The target is a DUF7793 domain-containing protein from Flavobacteriaceae, or possibly one domain of it. The binding site spans helices, a strand and the neighbouring loops.

Target sequence: MTSEKDIIQFDRAKLWTENGILFCQIRNTNVNLNLEIETLDNYINAVVKLCNGKPMPFLIDLRSSQGTILNPAAKLLAGNNDLKKLRLSEAFIINSIKMKLLINSYKRIFEPVTPFQIFDNLKDGLEYCIKIKNDYYDGER

The binder is a nanobody, numbered sequentially along its chain, and starts as: QVQLVESGGGLVQAEGSLRLSCLVSGDISNVISMGWYRQAPGKQREFVARIFYKNPPQYADSVRGRFTISKDNSKKTLYLQMGSLQPEDTAVYYCRLLASEYYWGQGTQVTVSS

Predicted starting complex, target first:
């Protein structure tokens, strides 16, 4: 029996839930286009709707992303109270050293609380998220 | 790498108390949860207590009210205070930590005599 996916598609991002994991795929191929606060606010609203009050591990696929995040947007992402309740952990999927440095800087400067790991492939990131979902929800009694 | 070493097990009479300790070494910067599990002879390993990094402690129904899990971040130590011990609590007790992977200690024997 398969469950239906809830998907919210934006011009440069796709967000959905599957099996208790929140997936966020960012596709920004323009190095000069930075993540702005208005765009991030729309993504946050989509995450909140998709999670529907259920805390989840987040899998954030940045392999097709080349931009950066400006300080106001970084502060919004880090400080949003709904996200703080919903994000159990973050798995970042990357394919470049530049993105690794960006993530580590963001985590150190703005959001050091949420546990995270950086992966170079989807499979390892998904396994990480499944472990955390199971630890939080499934019947370890 | 993370390593876990349990201590504090032993032989105790029914209604007695023990405190288990789990010393954590290695990088703990991204710990998700820490907990205690136990395995009695011939049985499957079972959950006892857990601290998820941002939530109150969680307990198995069989130990709620008798056991208390706590941690001391400065000493990198997880504790299990066990009170009102019964023979059914006899088991090897394991410390577990979840970060990027699951990490388990070697276990410490707790034996409760009647």
């Amino acid at each position: 029996m398969t469950s239906e996916k809830d998907i919210i598609q934006f011009d440069r991002a796709k967000l959905w839930t599957e099996n208790g994991i929140l997936f966020c795929q960012i596709r920004n191929t323009n190095v000069n286009l930075n993540l702005e606060i208005e765009t991030l606010d729309n993504y946050i609203n989509a995450v909140v709707k998709l999670c529907n009050g259920k805390p989840m591990p987040f899998l954030i696929d940045l392999r097709s992303s080349q931009g950066t995040i400006l300080n106001p947007a970084a502060k919004l992402l880090a400080g949003n109270n709904d996200l703080k309740k919903l994000r159990l952990s973050e798995a970042f999927i990357i394919n470049s050293i530049k993105m690794k440095l960006l993530i580590n800087s963001y985590k150190r400067i703005f959001e050091p609380v949420t546990p995270f790991q950086i992966f170079d492939n989807l499979k390892d990131g998904l396994e990480y998220c499944i472990k955390i979902k199971n630890d939080y929800y499934d019947g370890e009694r | 790498q993370v390593q876990l070493v349990e201590s504090g097990g032993g032989l105790v009479q029914a209604e007695g108390s023990l405190r288990l300790s789990c010393l954590v070494s290695g990088d703990i910067s991204n710990v998700i949860s820490m907990g205690w599990y136990r395995q009695a002879p011939g049985k499957q390993r079972e959950f006892v207590a857990r601290i998820f990094y941002k939530n109150p402690p969680q307990y198995a129904d069989s130990v709620r009210g008798r056991f208390t899990i706590s941690k001391d971040n400065s000493k990198k130590t997880l504790y299990l205070q066990m009170g009102s011990l019964q023979p059914e609590d006899t088991a090897v007790y394991y410390c577990r930590l979840l970060a990027s992977e699951y990490y388990w200690g070697q276990g410490t024997q707790v034996t409760v005599s009647s």

Every structure and outcome here is computed, not measured in an assay.

The site includes a target helix bearing K131, I132, D135 and Y136, along with the stretches K84 to L88, V113 to Q117 and D138 to E140. All three nanobody loops, CDR1 to CDR3, reach it. Each trial mutates the best design so far, called the reference, which at first is the starting nanobody.

Trial 1 makes R50→H + L98→E. Put simply, the binder is predicted to stick far less tightly. In the reference, R50 of CDR2 hydrogen-bonds to the backbone of target D135, and L98 of CDR3 rests against target I132 and D135. The variant cannot be placed reliably, but losing a positive charge and adding a negative one beside an aspartate is plausibly unfavorable.

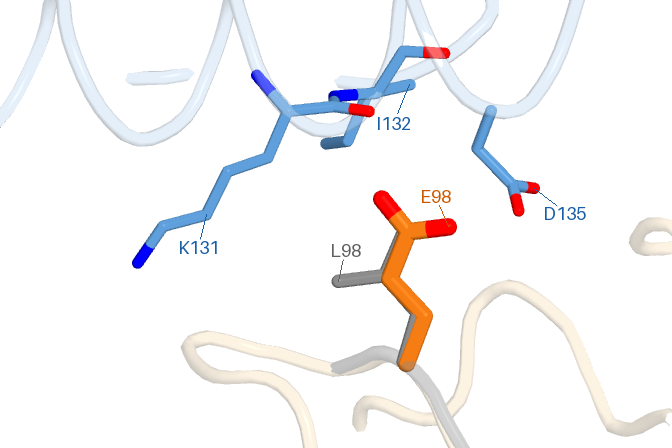
L98→E, overlaid on the earlier pose near target K131, I132 and D135, with the old side chain gray, the new one orange and target residues blue. Throughout, dashed lines are the polar contacts of just the one model drawn; the discussion ignores those that don't recur across predictions.

In trial 2, the Y53→F + Y102→K variant's predicted affinity is far lower than the reference's. Y53 of CDR2 lies against target P115 and hydrogen-bonds to the L88 backbone, while Y102 of CDR3 leans on target K131. No dependable pose emerges. Phenylalanine lacks the tyrosine hydroxyl, and lysine would bring like charges together, so either could be responsible.

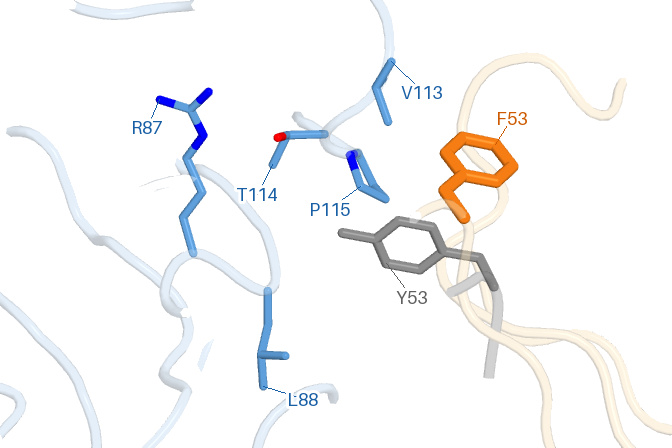
Y53→F beside target L88, V113, T114 and P115.

In trial 3, the computed affinity conferred by K54→G + Y102→I trails the reference's by a wide margin. K54 of CDR2 hydrogen-bonds to the backbone of target K84 and R87. Glycine removes that side chain and may loosen the loop, while isoleucine replaces the ring beside target K131. The new contacts are uncertain, and this trial cannot separate the mutations.

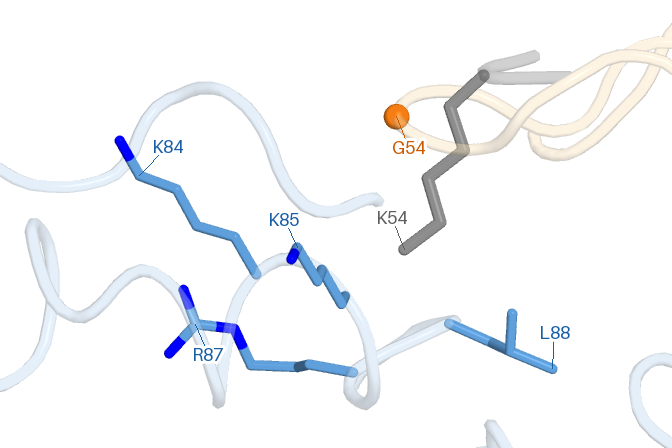
K54→G beside target K84, K85, R87 and L88.

Trial 4 tries V31→P + L98→V. Judged against the reference, the modelled hold is much looser. V31 of CDR1 only grazes target P115, but proline could distort its loop. Valine may be too short to reach target I132 and D135 as L98 does. Without a trustworthy pose, both ideas remain inferences.

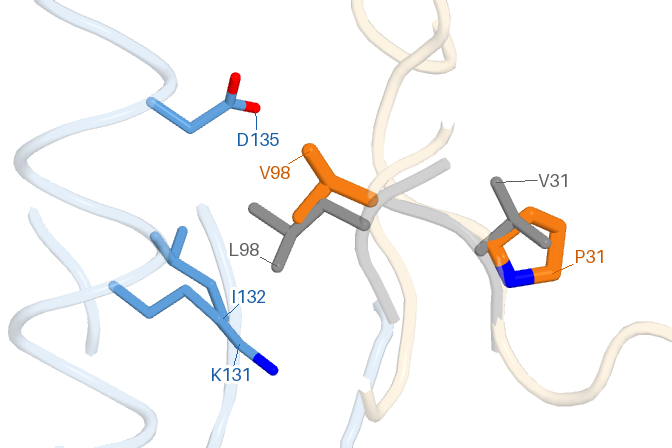
L98→V and V31→P, with target K131, I132 and D135.

In trial 5, I32→V + S33→K is expected to make the binder stick much less tightly. Both sit in CDR1, where I32 nestles against target P115 and I132, and S33 hydrogen-bonds to target D135. The variant's placement is unresolved. Lysine might seem a natural partner for aspartate, but it may not fit where a small serine does.

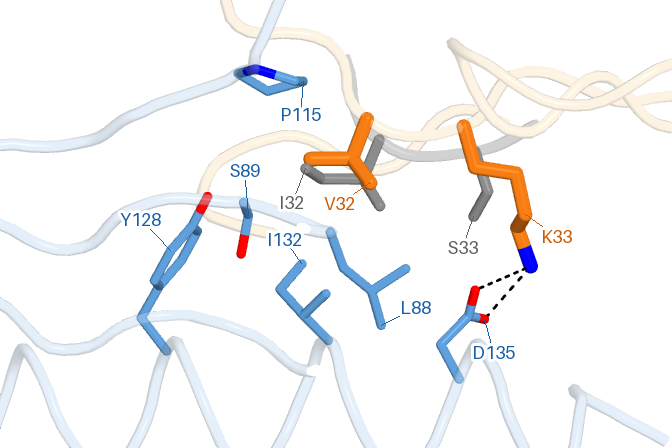
I32→V and S33→K near target P115, I132 and D135.

Trial 6 brings F52→L + Y53→N, and predicted affinity, compared with the reference's, is far lower. F52 of CDR2 sits against a hydrophobic patch of target L88, I132 and Y136, while its neighbour Y53 covers target P115. Removing both rings probably sacrifices much of that fit, though no convincing complex is available to show it.

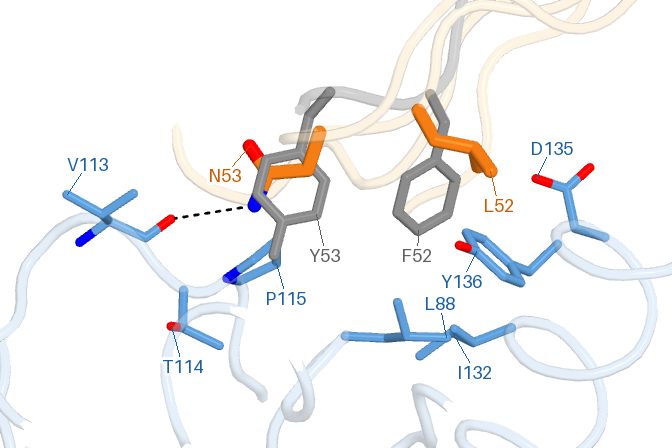
F52→L and Y53→N near target L88, P115, I132 and Y136.

In trial 7, the modelled affinity conferred by F52→R + R96→Y trails that of the reference. Binder R52 still lies against target Y136, hydrogen-bonds to its backbone and forms a salt bridge with E140, but it leaves L88 and I132. In CDR3, Y96 offers target D135 a hydrogen bond where R96 made a salt bridge. Binder K54 and N55 also gain contacts, with target K85 and Y136 respectively. The additions apparently do not repay the lost hydrophobic contact and charge pairing.

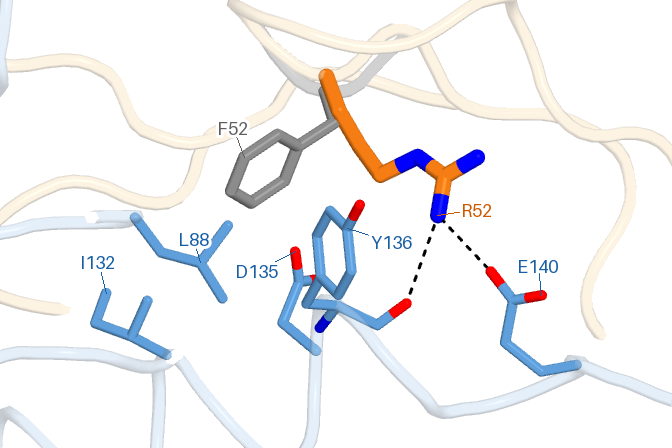
F52→R among target L88, I132, Y136 and E140.

Trial 8 tries I32→V + Q58→K. Judged against the reference, the predicted hold is firmer, and this variant becomes the new reference. Binder V32 keeps the contacts with target P115 and I132. In CDR2, Q58 had no stable partner, and K58 just brushes target Y136. These contacts do not explain the gain, although a positive charge may suit the acidic residues nearby. Since valine is tolerated here, S33→K becomes the likelier cause of the loss in trial 5.

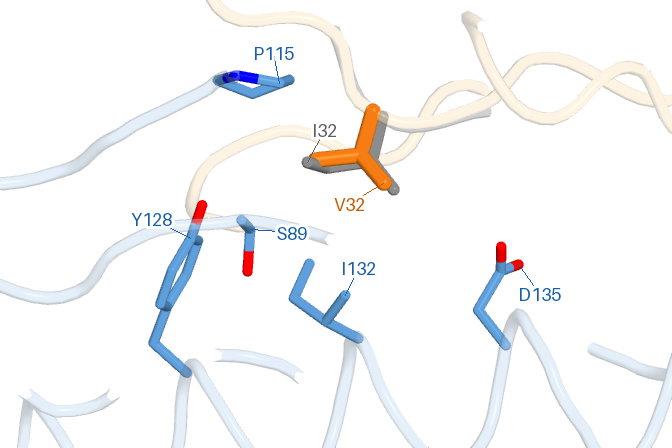
I32→V near target P115, Y128 and I132.

Trial 9 makes F52→Y + K58→H. Put simply, the binder is predicted to stick less tightly, so the reference stays. Binder Y52 hydrogen-bonds to target D135 and Y136 and rests against them, but gives up L88 and I132. H58, like the lysine, only skims target Y136, while binder K54 and N55 gain contacts. As in trial 7, polar bonds at position 52 seem a poor exchange for the hydrophobic patch, though the lost lysine charge may also matter.

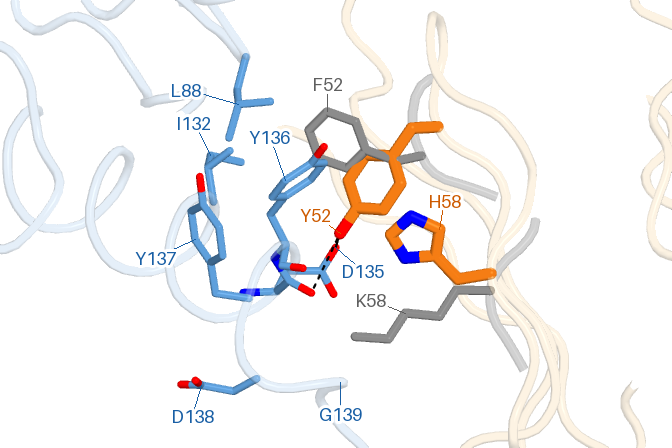
F52→Y and K58→H near target L88, I132, D135 and Y136.

In trial 10, the S33→N + R50→Y variant's computed affinity is far below the reference's. Both original residues hydrogen-bond to target D135, with R50 reaching its backbone. The variant has no well-defined pose. A bulkier residue at 33 and an uncharged ring at 50 could each disturb the arrangement around that aspartate.

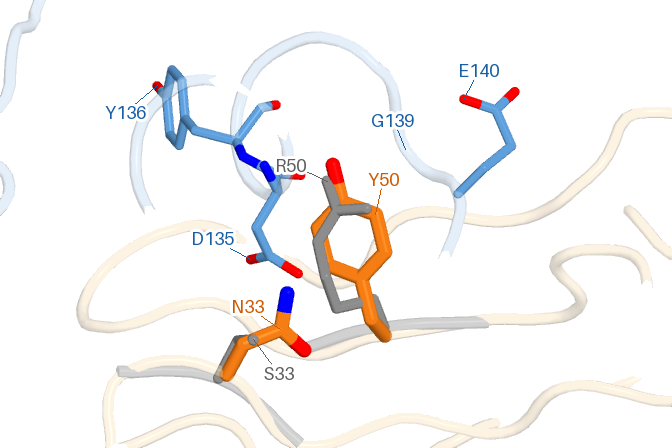
R50→Y and S33→N, overlaid on the earlier pose near target D135, Y136 and E140.

In trial 11, the predicted affinity conferred by R96→I + L98→F falls far short of the reference's. In this reference, R96 forms a salt bridge with target D135 and also contacts R141, while L98 fits against target K131, I132 and D135. Isoleucine cannot pair with a charge, and phenylalanine may crowd the helix, but the variant's geometry is too uncertain to confirm either cause.

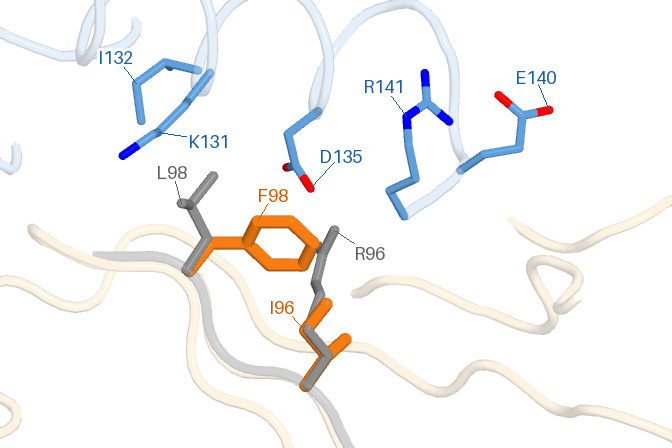
L98→F and R96→I, overlaid on the earlier pose near target K131, I132, D135 and R141.

Trial 12 tries S33→T + L98→N. Set against the reference, the modelled hold is far looser. Threonine keeps a hydroxyl for target D135 but adds a methyl group, and asparagine puts a polar amide where leucine met target I132. Crowding and lost hydrophobic contact are both plausible, with no reliable structure to decide between them.

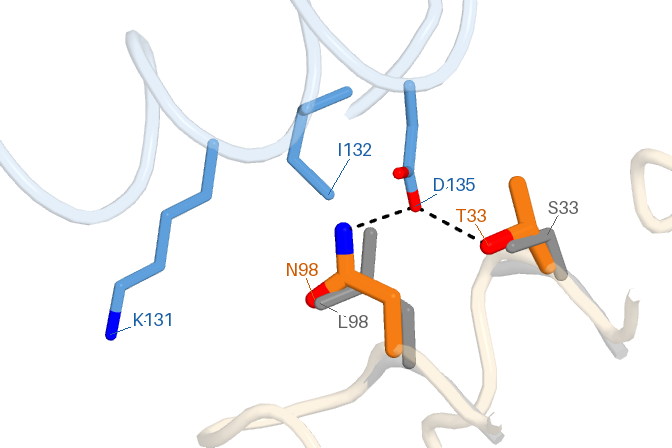
L98→N and S33→T beside target K131, I132 and D135.

In trial 13, F52→P + K58→N is predicted to make the binder stick far less tightly. Proline removes the ring that covers target L88, I132 and Y136, and it constrains the CDR2 backbone. Asparagine removes the charge near target Y136. The variant finds no settled position, perhaps because the patch loses its partner.

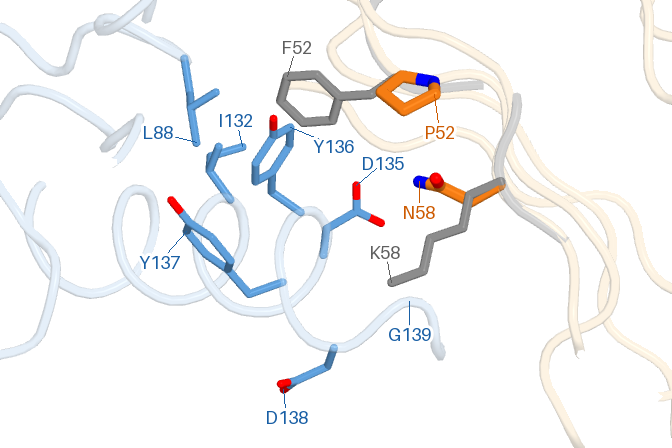
F52→P and K58→N, overlaid on the earlier pose near target L88, I132 and Y136.

Trial 14 brings F52→N + K58→Y, and expected affinity is much lower than the reference's. Again the complex is poorly defined. A small polar asparagine seems ill suited to target L88 and I132. Every replacement of binder F52 has accompanied a loss, although always alongside another mutation.

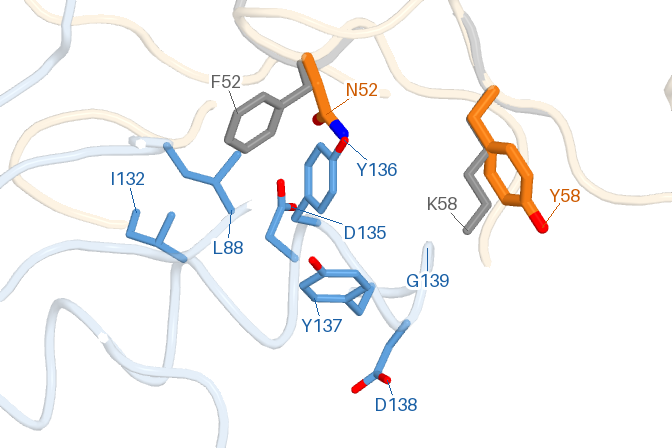
F52→N and K58→Y near target L88, I132, Y136 and D138.

In trial 15, the computed affinity conferred by N30→F + R50→Y lags far behind the reference's. N30 of CDR1 normally lies along target P115 and F116 and hydrogen-bonds to the F116 backbone, while R50 holds target D135. The variant sits differently, with F30 against target L122, K123 and L126, and Y50 against target M1. This suggests that the substituted rings cannot sustain the original arrangement.

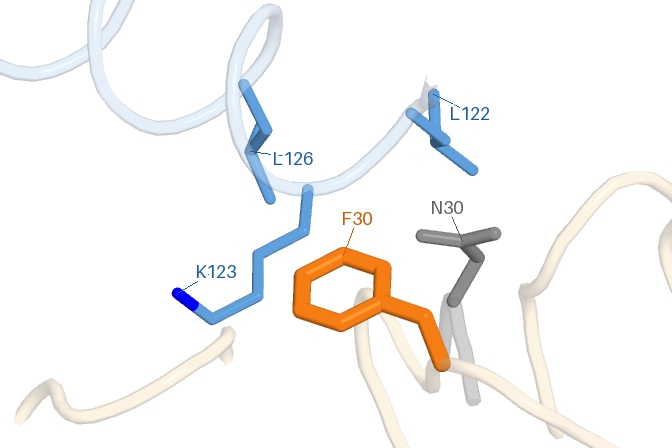
N30→F near target L122, K123 and L126, with the old binder overlaid on the new pose.

Trial 16 tries E101→D + Y102→I. Judged against the reference, the predicted hold is firmer, and both mutations are carried forward. In CDR3, the shorter D101 keeps the salt bridge with target K131, and I102 rests against that lysine as tyrosine did. Binder Y37 and R50 gain hydrogen bonds to target D138, while binder S100 loses its backbone bond to target K131. A small resettling of the interface may explain the gain, but neither mutation can be credited alone. Isoleucine's acceptance here points to K54→G as the likelier problem in trial 3.

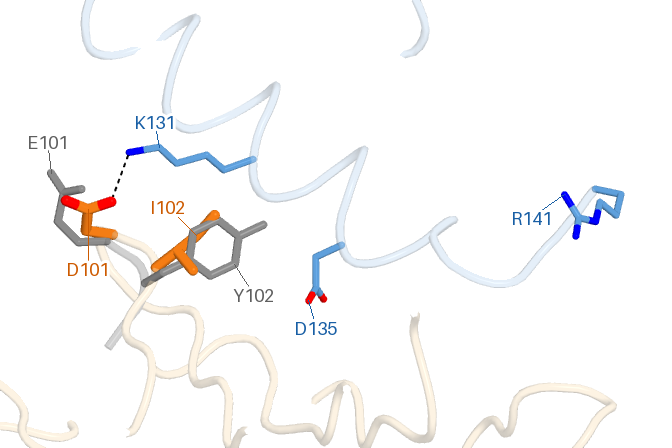
Y102→I and E101→D near target K131, D135 and R141.

Trial 17 makes I28→T + A99→R. Put simply, the binder is predicted to stick more tightly, and it becomes the reference. Position 28 in CDR1 has no lasting target contact before or after. In CDR3, A99 grazes target Y128, and the longer R99 also reaches Q117 and I132, all lightly. Such faint contacts leave the improvement largely unexplained.

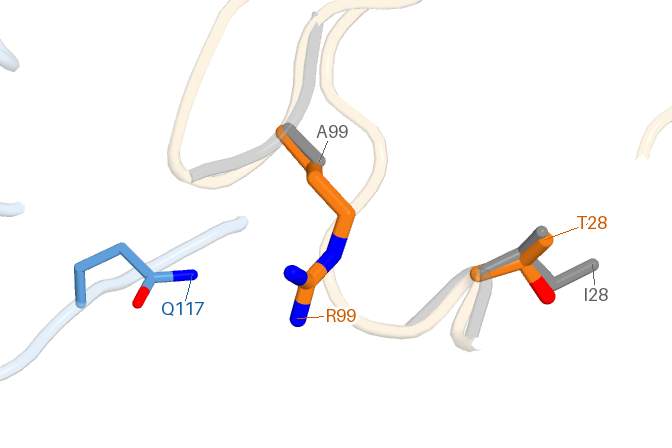
A99→R and I28→T, with target Q117.

In trial 18, the K58→L + R99→G variant's predicted affinity is far lower than the reference's, so neither mutation is kept. By now binder K58 forms a salt bridge with target E140, which L58 exchanges for contact with target G139 and R141. G99 only brushes target Y128, and binder S100 loses its contact with target Q117. Lost charge pairing and a more flexible CDR3 could both contribute.

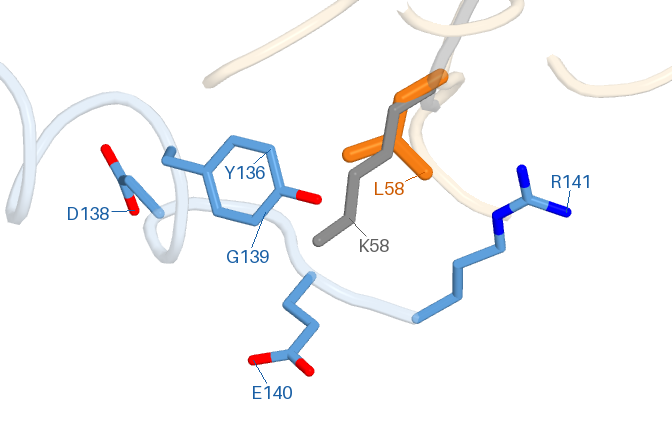
K58→L near target Y136, G139, E140 and R141.

The best design is that of trial 17, carrying I28→T + I32→V + Q58→K + A99→R + E101→D + Y102→I. Its interface is confidently modelled, and it is predicted to bind far more tightly than the starting nanobody.

Final sequence: QVQLVESGGGLVQAEGSLRLSCLVSGDTSNVVSMGWYRQAPGKQREFVARIFYKNPPKYADSVRGRFTISKDNSKKTLYLQMGSLQPEDTAVYYCRLLRSDIYWGQGTQVTVSS

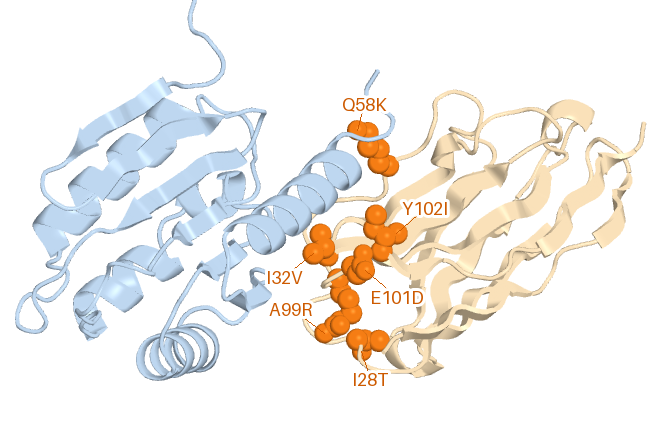
The whole final complex, with the target pale blue, the binder pale orange and side chains that differ from the start as orange spheres.

For this target, the predictions favor a binder that surrounds target D135 with a small hydrogen-bonding serine at 33, arginines at 50 and 96, and a leucine at 98 that also meets target I132. They favor phenylalanine at 52 against target L88 and Y136, and a compact hydrophobic residue at 32 against target P115 and I132. Binder N30, Y53 and K54 supply hydrogen bonds to the target backbone.

Around that core, the favored design has lysine at 58 for target E140, aspartate at 101 and isoleucine at 102 for target K131, and arginine at 99 together with threonine at 28. Because the mutations come in pairs, these individual preferences are inferences. The predictions argue against crowding target D135 or removing its positive partners, replacing the CDR2 rings, and putting glycine or proline into the binding loops. They favor keeping the core intact while making conservative swaps and adding positive charge at its edges.